The target is a metal-sensitive transcriptional regulator from Deinococcus, possibly a single domain of it.

Target sequence: MSDDRQPEVDLTTKHLDPDVLKGLQNRLSRVEGHVRGVNKMIESGSPCDLVLVQLSAIKAAIVKVEGILLEDHIDSCVIPAVQAGQGEAAVKSLKKALQKLL

Starting minibinder sequence: SALPRRRVTREQILELLDGIRRSYERTGDTRPFRVLSKIIQAALAGDESVTVRKFPSGRLILNLPGLDITRAEARAFERANNAEVILR

Modelled complex:
Amino acid sequence: MSDDRQPEVDLTTKHLDPDVLKGLQNRLSRVEGHVRGVNKMIESGSPCDLVLVQLSAIKAAIVKVEGILLEDHIDSCVIPAVQAGQGEAAVKSLKKALQKLL
Amino acid sequence: SALPRRRVTREQILELLDGIRRSYERTGDTRPFRVLSKIIQAALAGDESVTVRKFPSGRLILNLPGLDITRAEARAFERANNAEVILR
Repeated sequence: MSDDRQPEVDLTTKHLDPDVLKGLQNRLSRVEGHVRGVNKMIESGSPCDLVLVQLSAIKAAIVKVEGILLEDHIDSCVIPAVQAGQGEAAVKSLKKALQKLL
Repeated sequence: SALPRRRVTREQILELLDGIRRSYERTGDTRPFRVLSKIIQAALAGDESVTVRKFPSGRLILNLPGLDITRAEARAFERANNAEVILR
């Protein structure tokens, strides 16, 4: 799939390395199953401390997805833009994303 | 005077990014961006071993244990940021 607008193409996950995209989707599928499992634990009356442990693990898994996506964005979008003389705009875009994530 | 080591903050990461961009304009070296991406990942994960100590002169000492960066990448990052990087 190609798009005429370089900056908007860089904002979509379709621009990611296919292997990275597959890995992110697999990790998110595992998160989905884990969330479903916690929902069943609550339904069956599991102790709250056990539920909290599972939620902590889910949070860690989501943080891993965030890190992978950001690393690939830097490698696939930011660095090439800097190399093409568009460094100021690329860094500004990265700063905006970091303010939302950190 | 000795400032305490602190976890790397959002504000510090943004400042490092500015320095790296200015350094690239002089050097053409992209490796500091890759080092910063590893620092950001550690910050997202809440890794308390990744710390910064800032001196009044503006010089930094960064402790980046366990990060997947090479010694050459660490040296490039040092030059871009008036910093010393400790990898242990």

All structures and outcomes here come from computation, and none has been measured experimentally.

The first design combines L17→F and L44→K. In the binder's first helix, L17 lies against target V91, L94 and K95; in its second, L44 meets target E66, L101 and L102. The design ranks far worse than the start. F17 reaches target V78 and A90 but leaves K95, while K44 forms a salt bridge with E66 and loses L102. Either the bulky ring or the charge beside the target's leucines could be responsible.

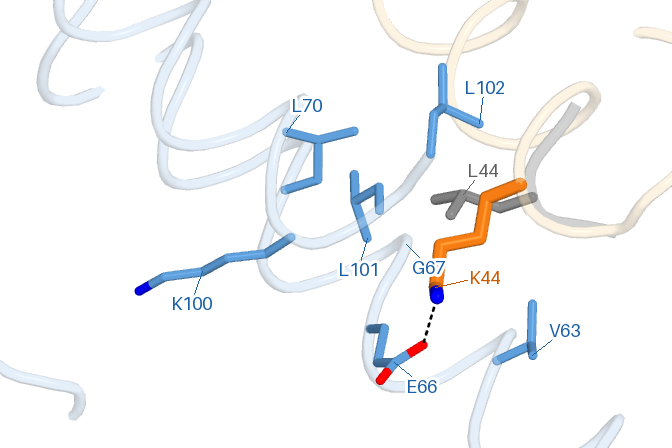
Binder L44→K near target E66, L101 and L102, with the old side chain in gray, the new one in orange and target residues in blue. In every panel, a dashed line is a polar contact in that particular model; the text follows the consensus of the predictions, so the two can differ.

I13→L alters a first-helix residue that only grazes target L98 and L102. It ranks worse. L13 keeps just a faint contact with L102, so isoleucine's branching may fit this edge better.

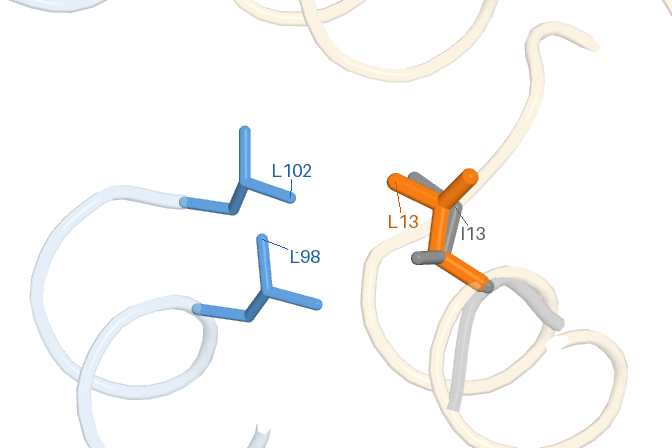
Binder I13→L beside target L98 and L102.

L14→D puts an acid in the first helix where leucine rests against target K95 and L98. The result ranks better and becomes the working design. D14 keeps only K95, while binder R21 gains target E88 and binder L17 loses V91. A negative charge near the lysine probably helps, although no salt bridge from D14 is modelled.

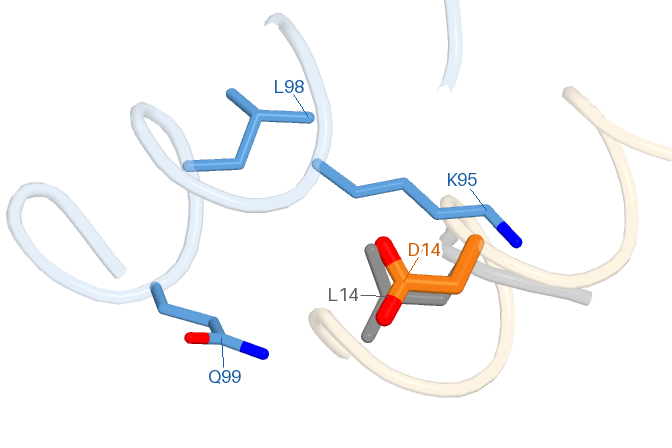
Binder L14→D with target K95, L98 and Q99.

F33→M and K38→Q come together in the second helix, where F33 covers target V78, I79 and V82 and K38 forms a salt bridge with target E71. This design ranks far worse, and the binder can no longer be placed reliably on the target. Losing the aromatic ring, the charge pair or both may explain it.

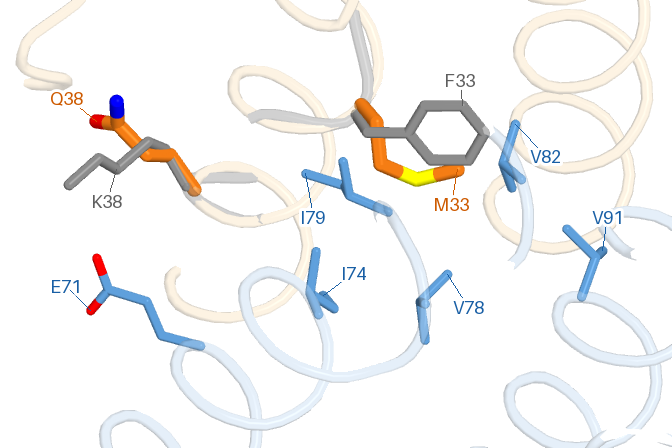
Binder F33→M and K38→Q with target E71, I74, V78, I79 and V82.

The next design pairs R6→M, in a loop with no consistent target contact, with L17→F, where leucine now touches target L94. It ranks far worse. M6 stays clear of the target, F17 meets V91, L94 and K95, and binder F33 loses target V78. The larger ring may disturb nearby packing, though the loop change could also contribute.

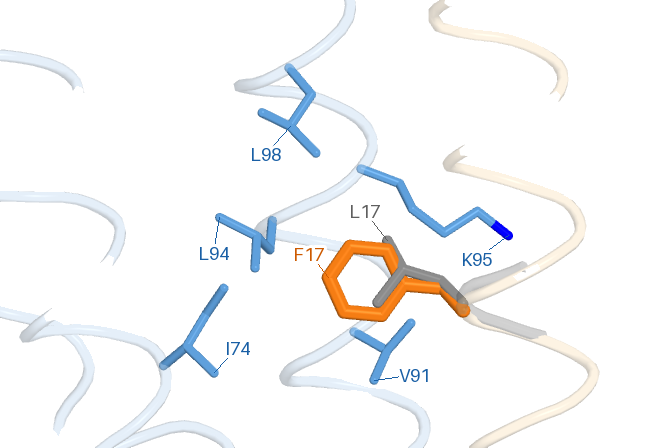
Binder L17→F among target V91, L94, K95 and L98.

R10→E reverses the charge of a first-helix residue lying along target L98, Q99 and L102. The ranking is far worse. E10 retains Q99 and L102 but not L98. Arginine's reach and positive charge plausibly suit the end of this target helix, where exposed backbone carbonyls would disfavor an acid.

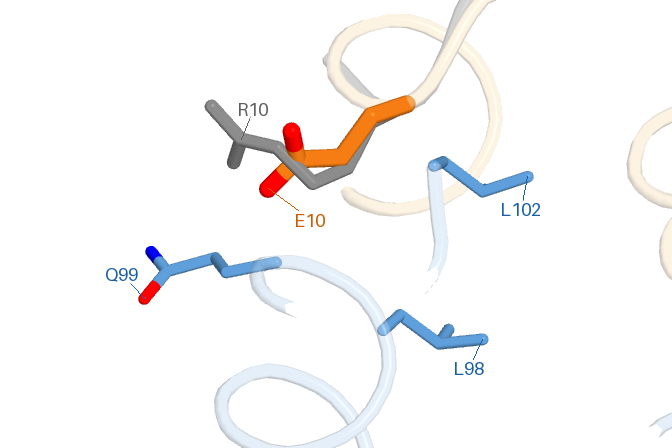
Binder R10→E near target L98, Q99 and L102.

T30→S removes a methyl group from a second-helix residue touching target I79 and Q83. The design ranks worse. S30 holds only I79, and binder F33 loses target V78, suggesting that the methyl supports the local packing.

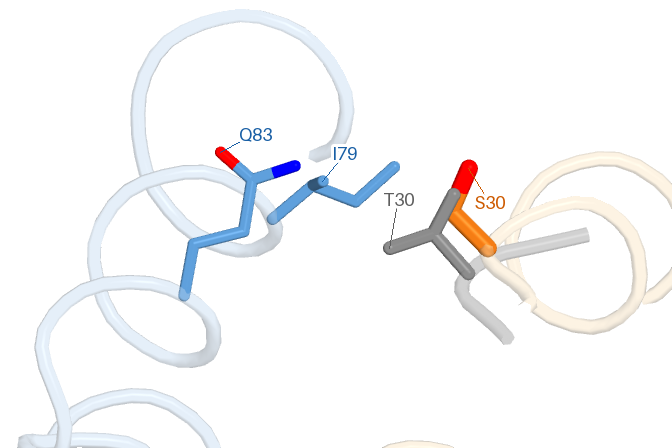
Binder T30→S beside target I79 and Q83.

L44→Q replaces the leucine that contacts target E66, L101 and L102. This single change ranks far worse. Q44 retains only L102, and its polar amide is probably a poor partner for the target's leucines.

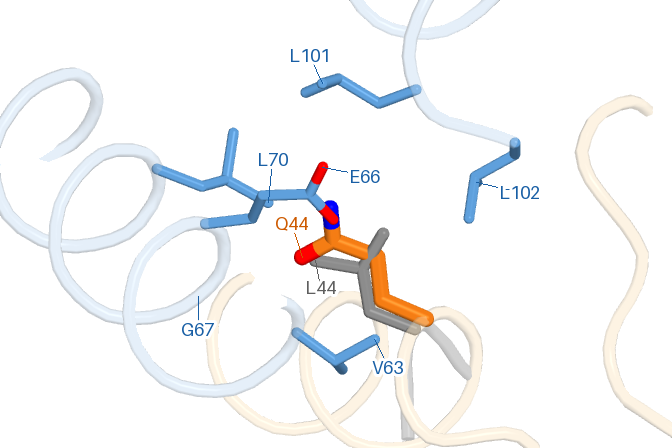
Binder L44→Q with target E66, L70, L101 and L102.

Y24→L and R34→K are made together. First-helix Y24 sits against target V82 and Q83, while second-helix R34 touches target I79 and forms a salt bridge with D75. The pair ranks better, and both changes enter the working design. L24 keeps the tyrosine's partners, whereas K34 only brushes D75. Binder L17 gains target K95 and binder R21 gains V82, though binder T30 loses Q83. The smaller leucine may let the first helix settle closer, but neither change is tested alone.

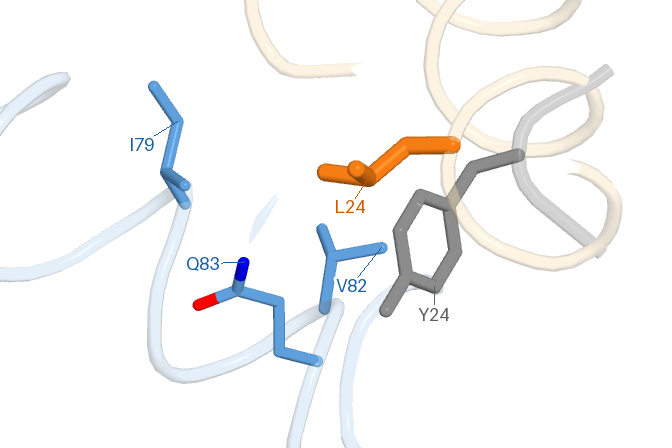
Binder Y24→L with target I79, V82 and Q83.

D18→E lengthens a first-helix acid that forms a salt bridge with target K95. The ranking is about the same, and D18 stays. E18 preserves the bridge and also lies against the lysine, so either acid appears to serve.

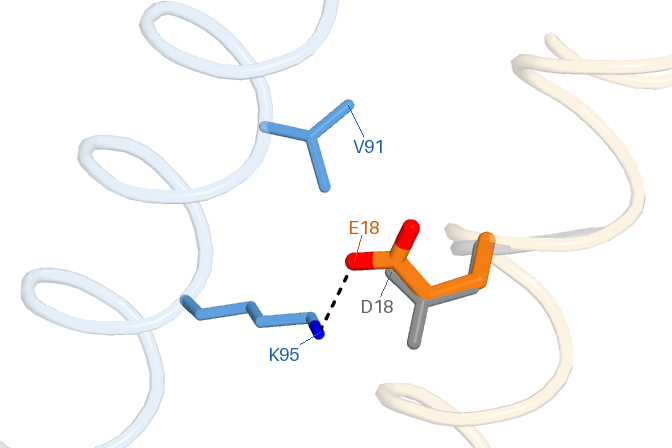
Binder D18→E near target V91 and K95.

L17→F is then combined with D18→E, where L17 touches target L94 and K95 and D18 pairs with K95. The combination ranks worse. F17 contacts target V78, A90, V91 and L94, while E18 loses the salt bridge. Binder R21, F33 and Q41 also lose contacts, with target E88, V82 and E71 respectively. Since D18→E alone is neutral, the phenylalanine is the likelier cause, perhaps by shifting the helix.

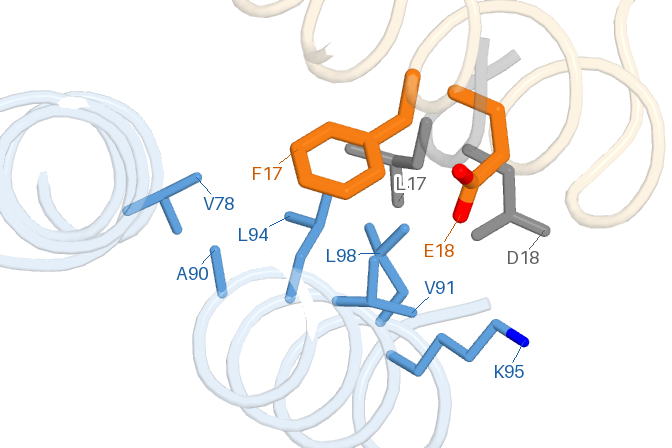
Binder L17→F and D18→E with target V78, A90, V91, L94 and K95.

K34→H and A43→Y alter the second helix, where K34 lightly touches target D75 and A43 meets target L102. Together they rank worse. H34 makes a hydrogen bond to D75 and Y43 still contacts L102, but binder Q41 no longer rests against target E71. Tyrosine may be too large here, although the contacts do not settle the cause.

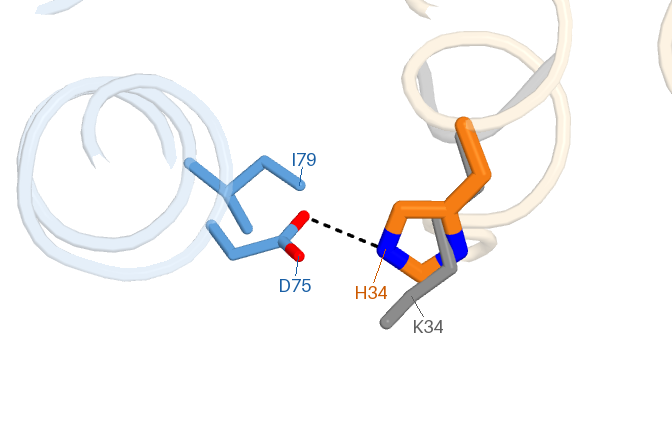
Binder K34→H near target D75 and I79.

I40→L reshapes a second-helix side chain set against target L70 and L98. The design ranks about the same, so I40 is kept. L40 reaches both leucines, suggesting that either isomer fills this nonpolar space.

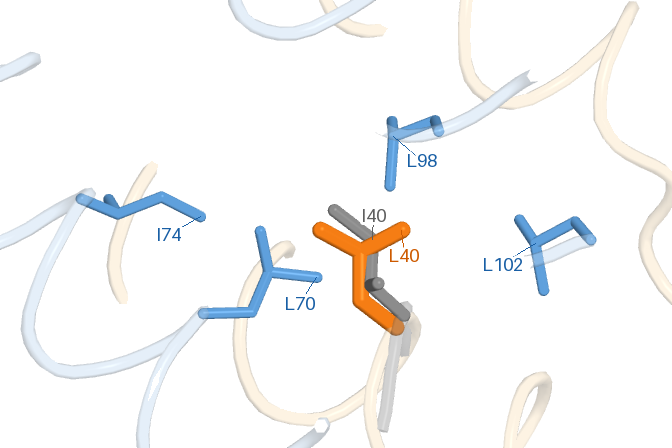
Binder I40→L among target L70, I74, L98 and L102.

D14→L restores the original leucine beside target K95, and E25→S shortens a first-helix residue that skims target V82 and G87. This ranks far worse. L14 touches K95 and L98, S25 makes no lasting contact, and binder R21 loses target V82 and G87. The result agrees with the earlier preference for aspartate at binder position 14, though E25→S may share the cost.

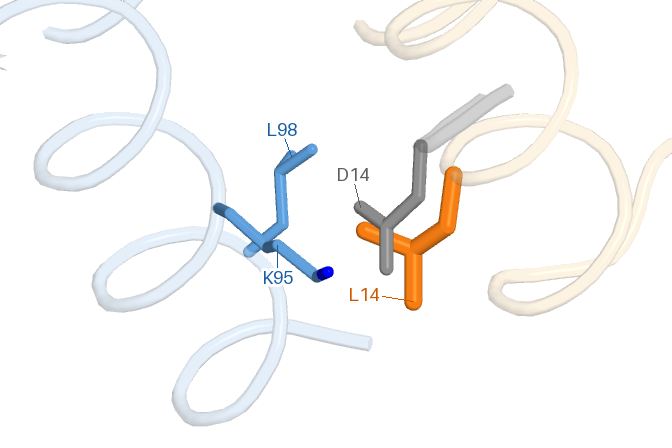
Binder D14→L beside target K95 and L98.

P4→R changes a loop residue that has no persistent contact with the target. The ranking is essentially unchanged, and P4 remains. R4 also stays off the interface, which probably explains the indifference, even though binder I40 and Q41 lose packing with target L70 and E71 respectively.

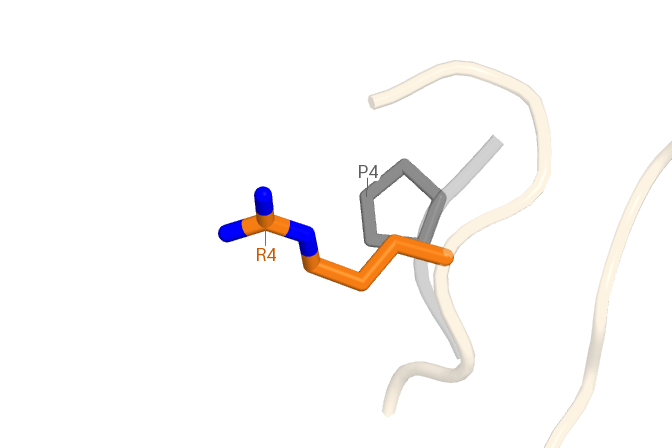
Binder P4→R, with no target residue close enough to be drawn.

K34→N replaces the lysine at the fringe of target D75. It ranks about level with the working design, which keeps K34. N34 touches D75 just as lightly, and binder Q41 loses its packing against target E71. A positive charge seems dispensable at position 34.

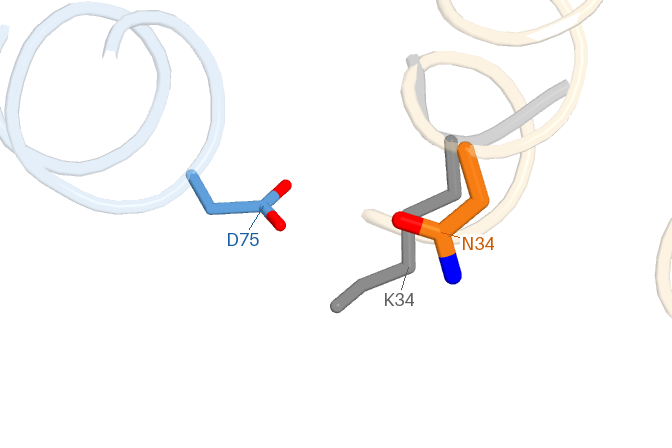
Binder K34→N near target D75.

I40→V and L44→Y change neighboring turns of the second helix, where I40 contacts target L70 and L98 and L44 contacts L101 and L102. The design ranks far worse. V40 loses L98, while Y44 keeps both partners and adds target V63. Valine may leave a gap, or tyrosine may crowd the site.

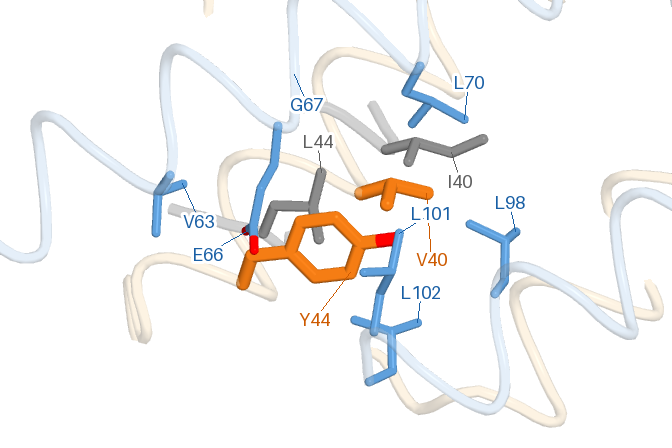
Binder I40→V and L44→Y with target V63, L70, L98, L101 and L102.

E25→N accompanies F33→L. Binder E25 is in slight contact with target V82 and G87, and F33 spans target I74, V78, I79 and V82. The pair ranks far worse, leaving the binder's position on the target uncertain. This echoes the design containing F33→M and suggests that the patch needs the ring, but neither design isolates position 33.

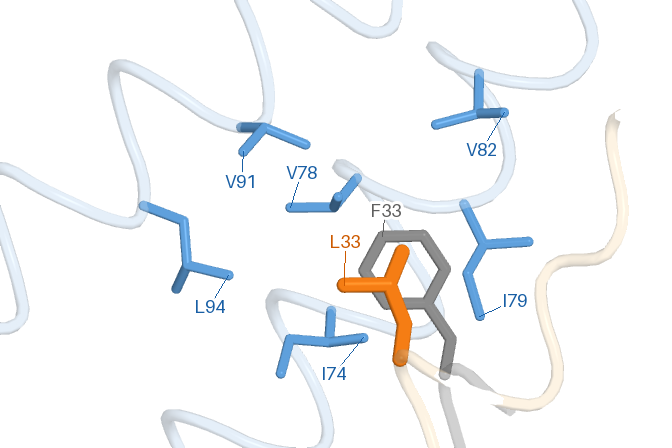
Binder F33→L among target I74, V78, I79 and V82.

Q12→D and I20→T change first-helix residues, neither of which touches the target consistently. The design ranks better, and both changes join the working design. D12 and T20 also make no sustained target contact, so the contacts do not explain the gain.

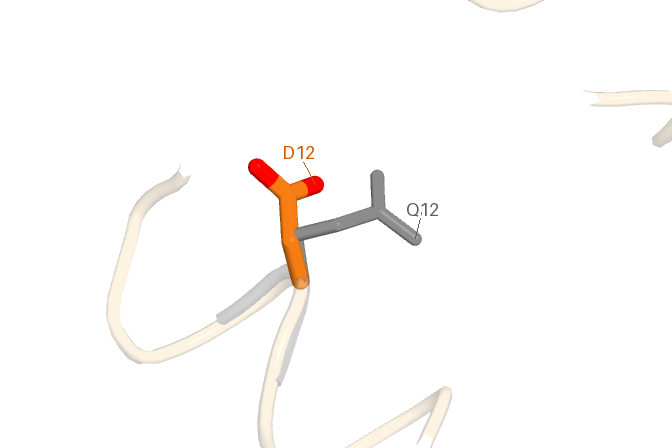
Binder Q12→D, with no target residue close enough to be drawn.

This last design is the best overall. It carries Q12→D, L14→D, I20→T, Y24→L and R34→K, ranks far better than the start and has a confidently predicted interface.

Final sequence: SALPRRRVTREDIDELLDGTRRSLERTGDTRPFKVLSKIIQAALAGDESVTVRKFPSGRLILNLPGLDITRAEARAFERANNAEVILR

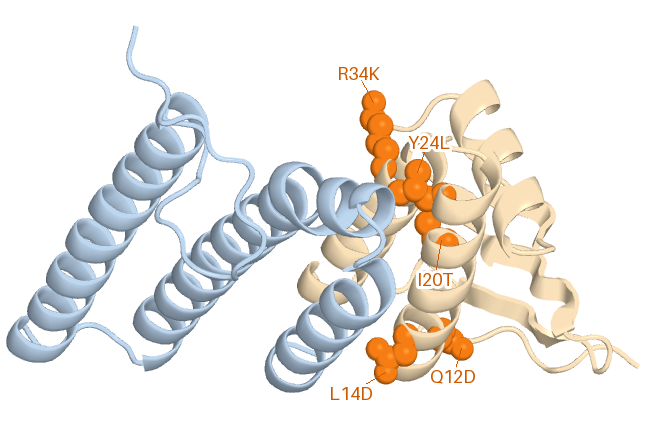
The final complex, with the target in pale blue, the binder in pale orange and side chains that differ from the start as orange spheres.

For this target, the predictions favor two helices that cover its nonpolar surface with closely fitting side chains. Binder position 44 favors leucine against target L70, L101 and L102, and position 40 accepts isoleucine or leucine against L98. Phenylalanine at 33 covers target I74, V78, I79 and V82, supported by threonine at 30. The best design also has isoleucine at 13, leucine at 17 against target L94, and leucine at 24 against I79 and V82.

Around this core, the predictions favor arginine at binder position 10 by target Q99 and L102, and aspartate at 14 with either acid at 18 by target K95. The best design retains binder K38 and Q41 facing target E71, and R21 across V82, G87, E88 and V91, while position 34 tolerates lysine or asparagine. The clearest things to avoid are an acid at 10 and a polar residue at 44. Phenylalanine at 17, replacements for F33, and valine at 40 with tyrosine at 44 also look unfavorable, although that evidence comes only from combined changes.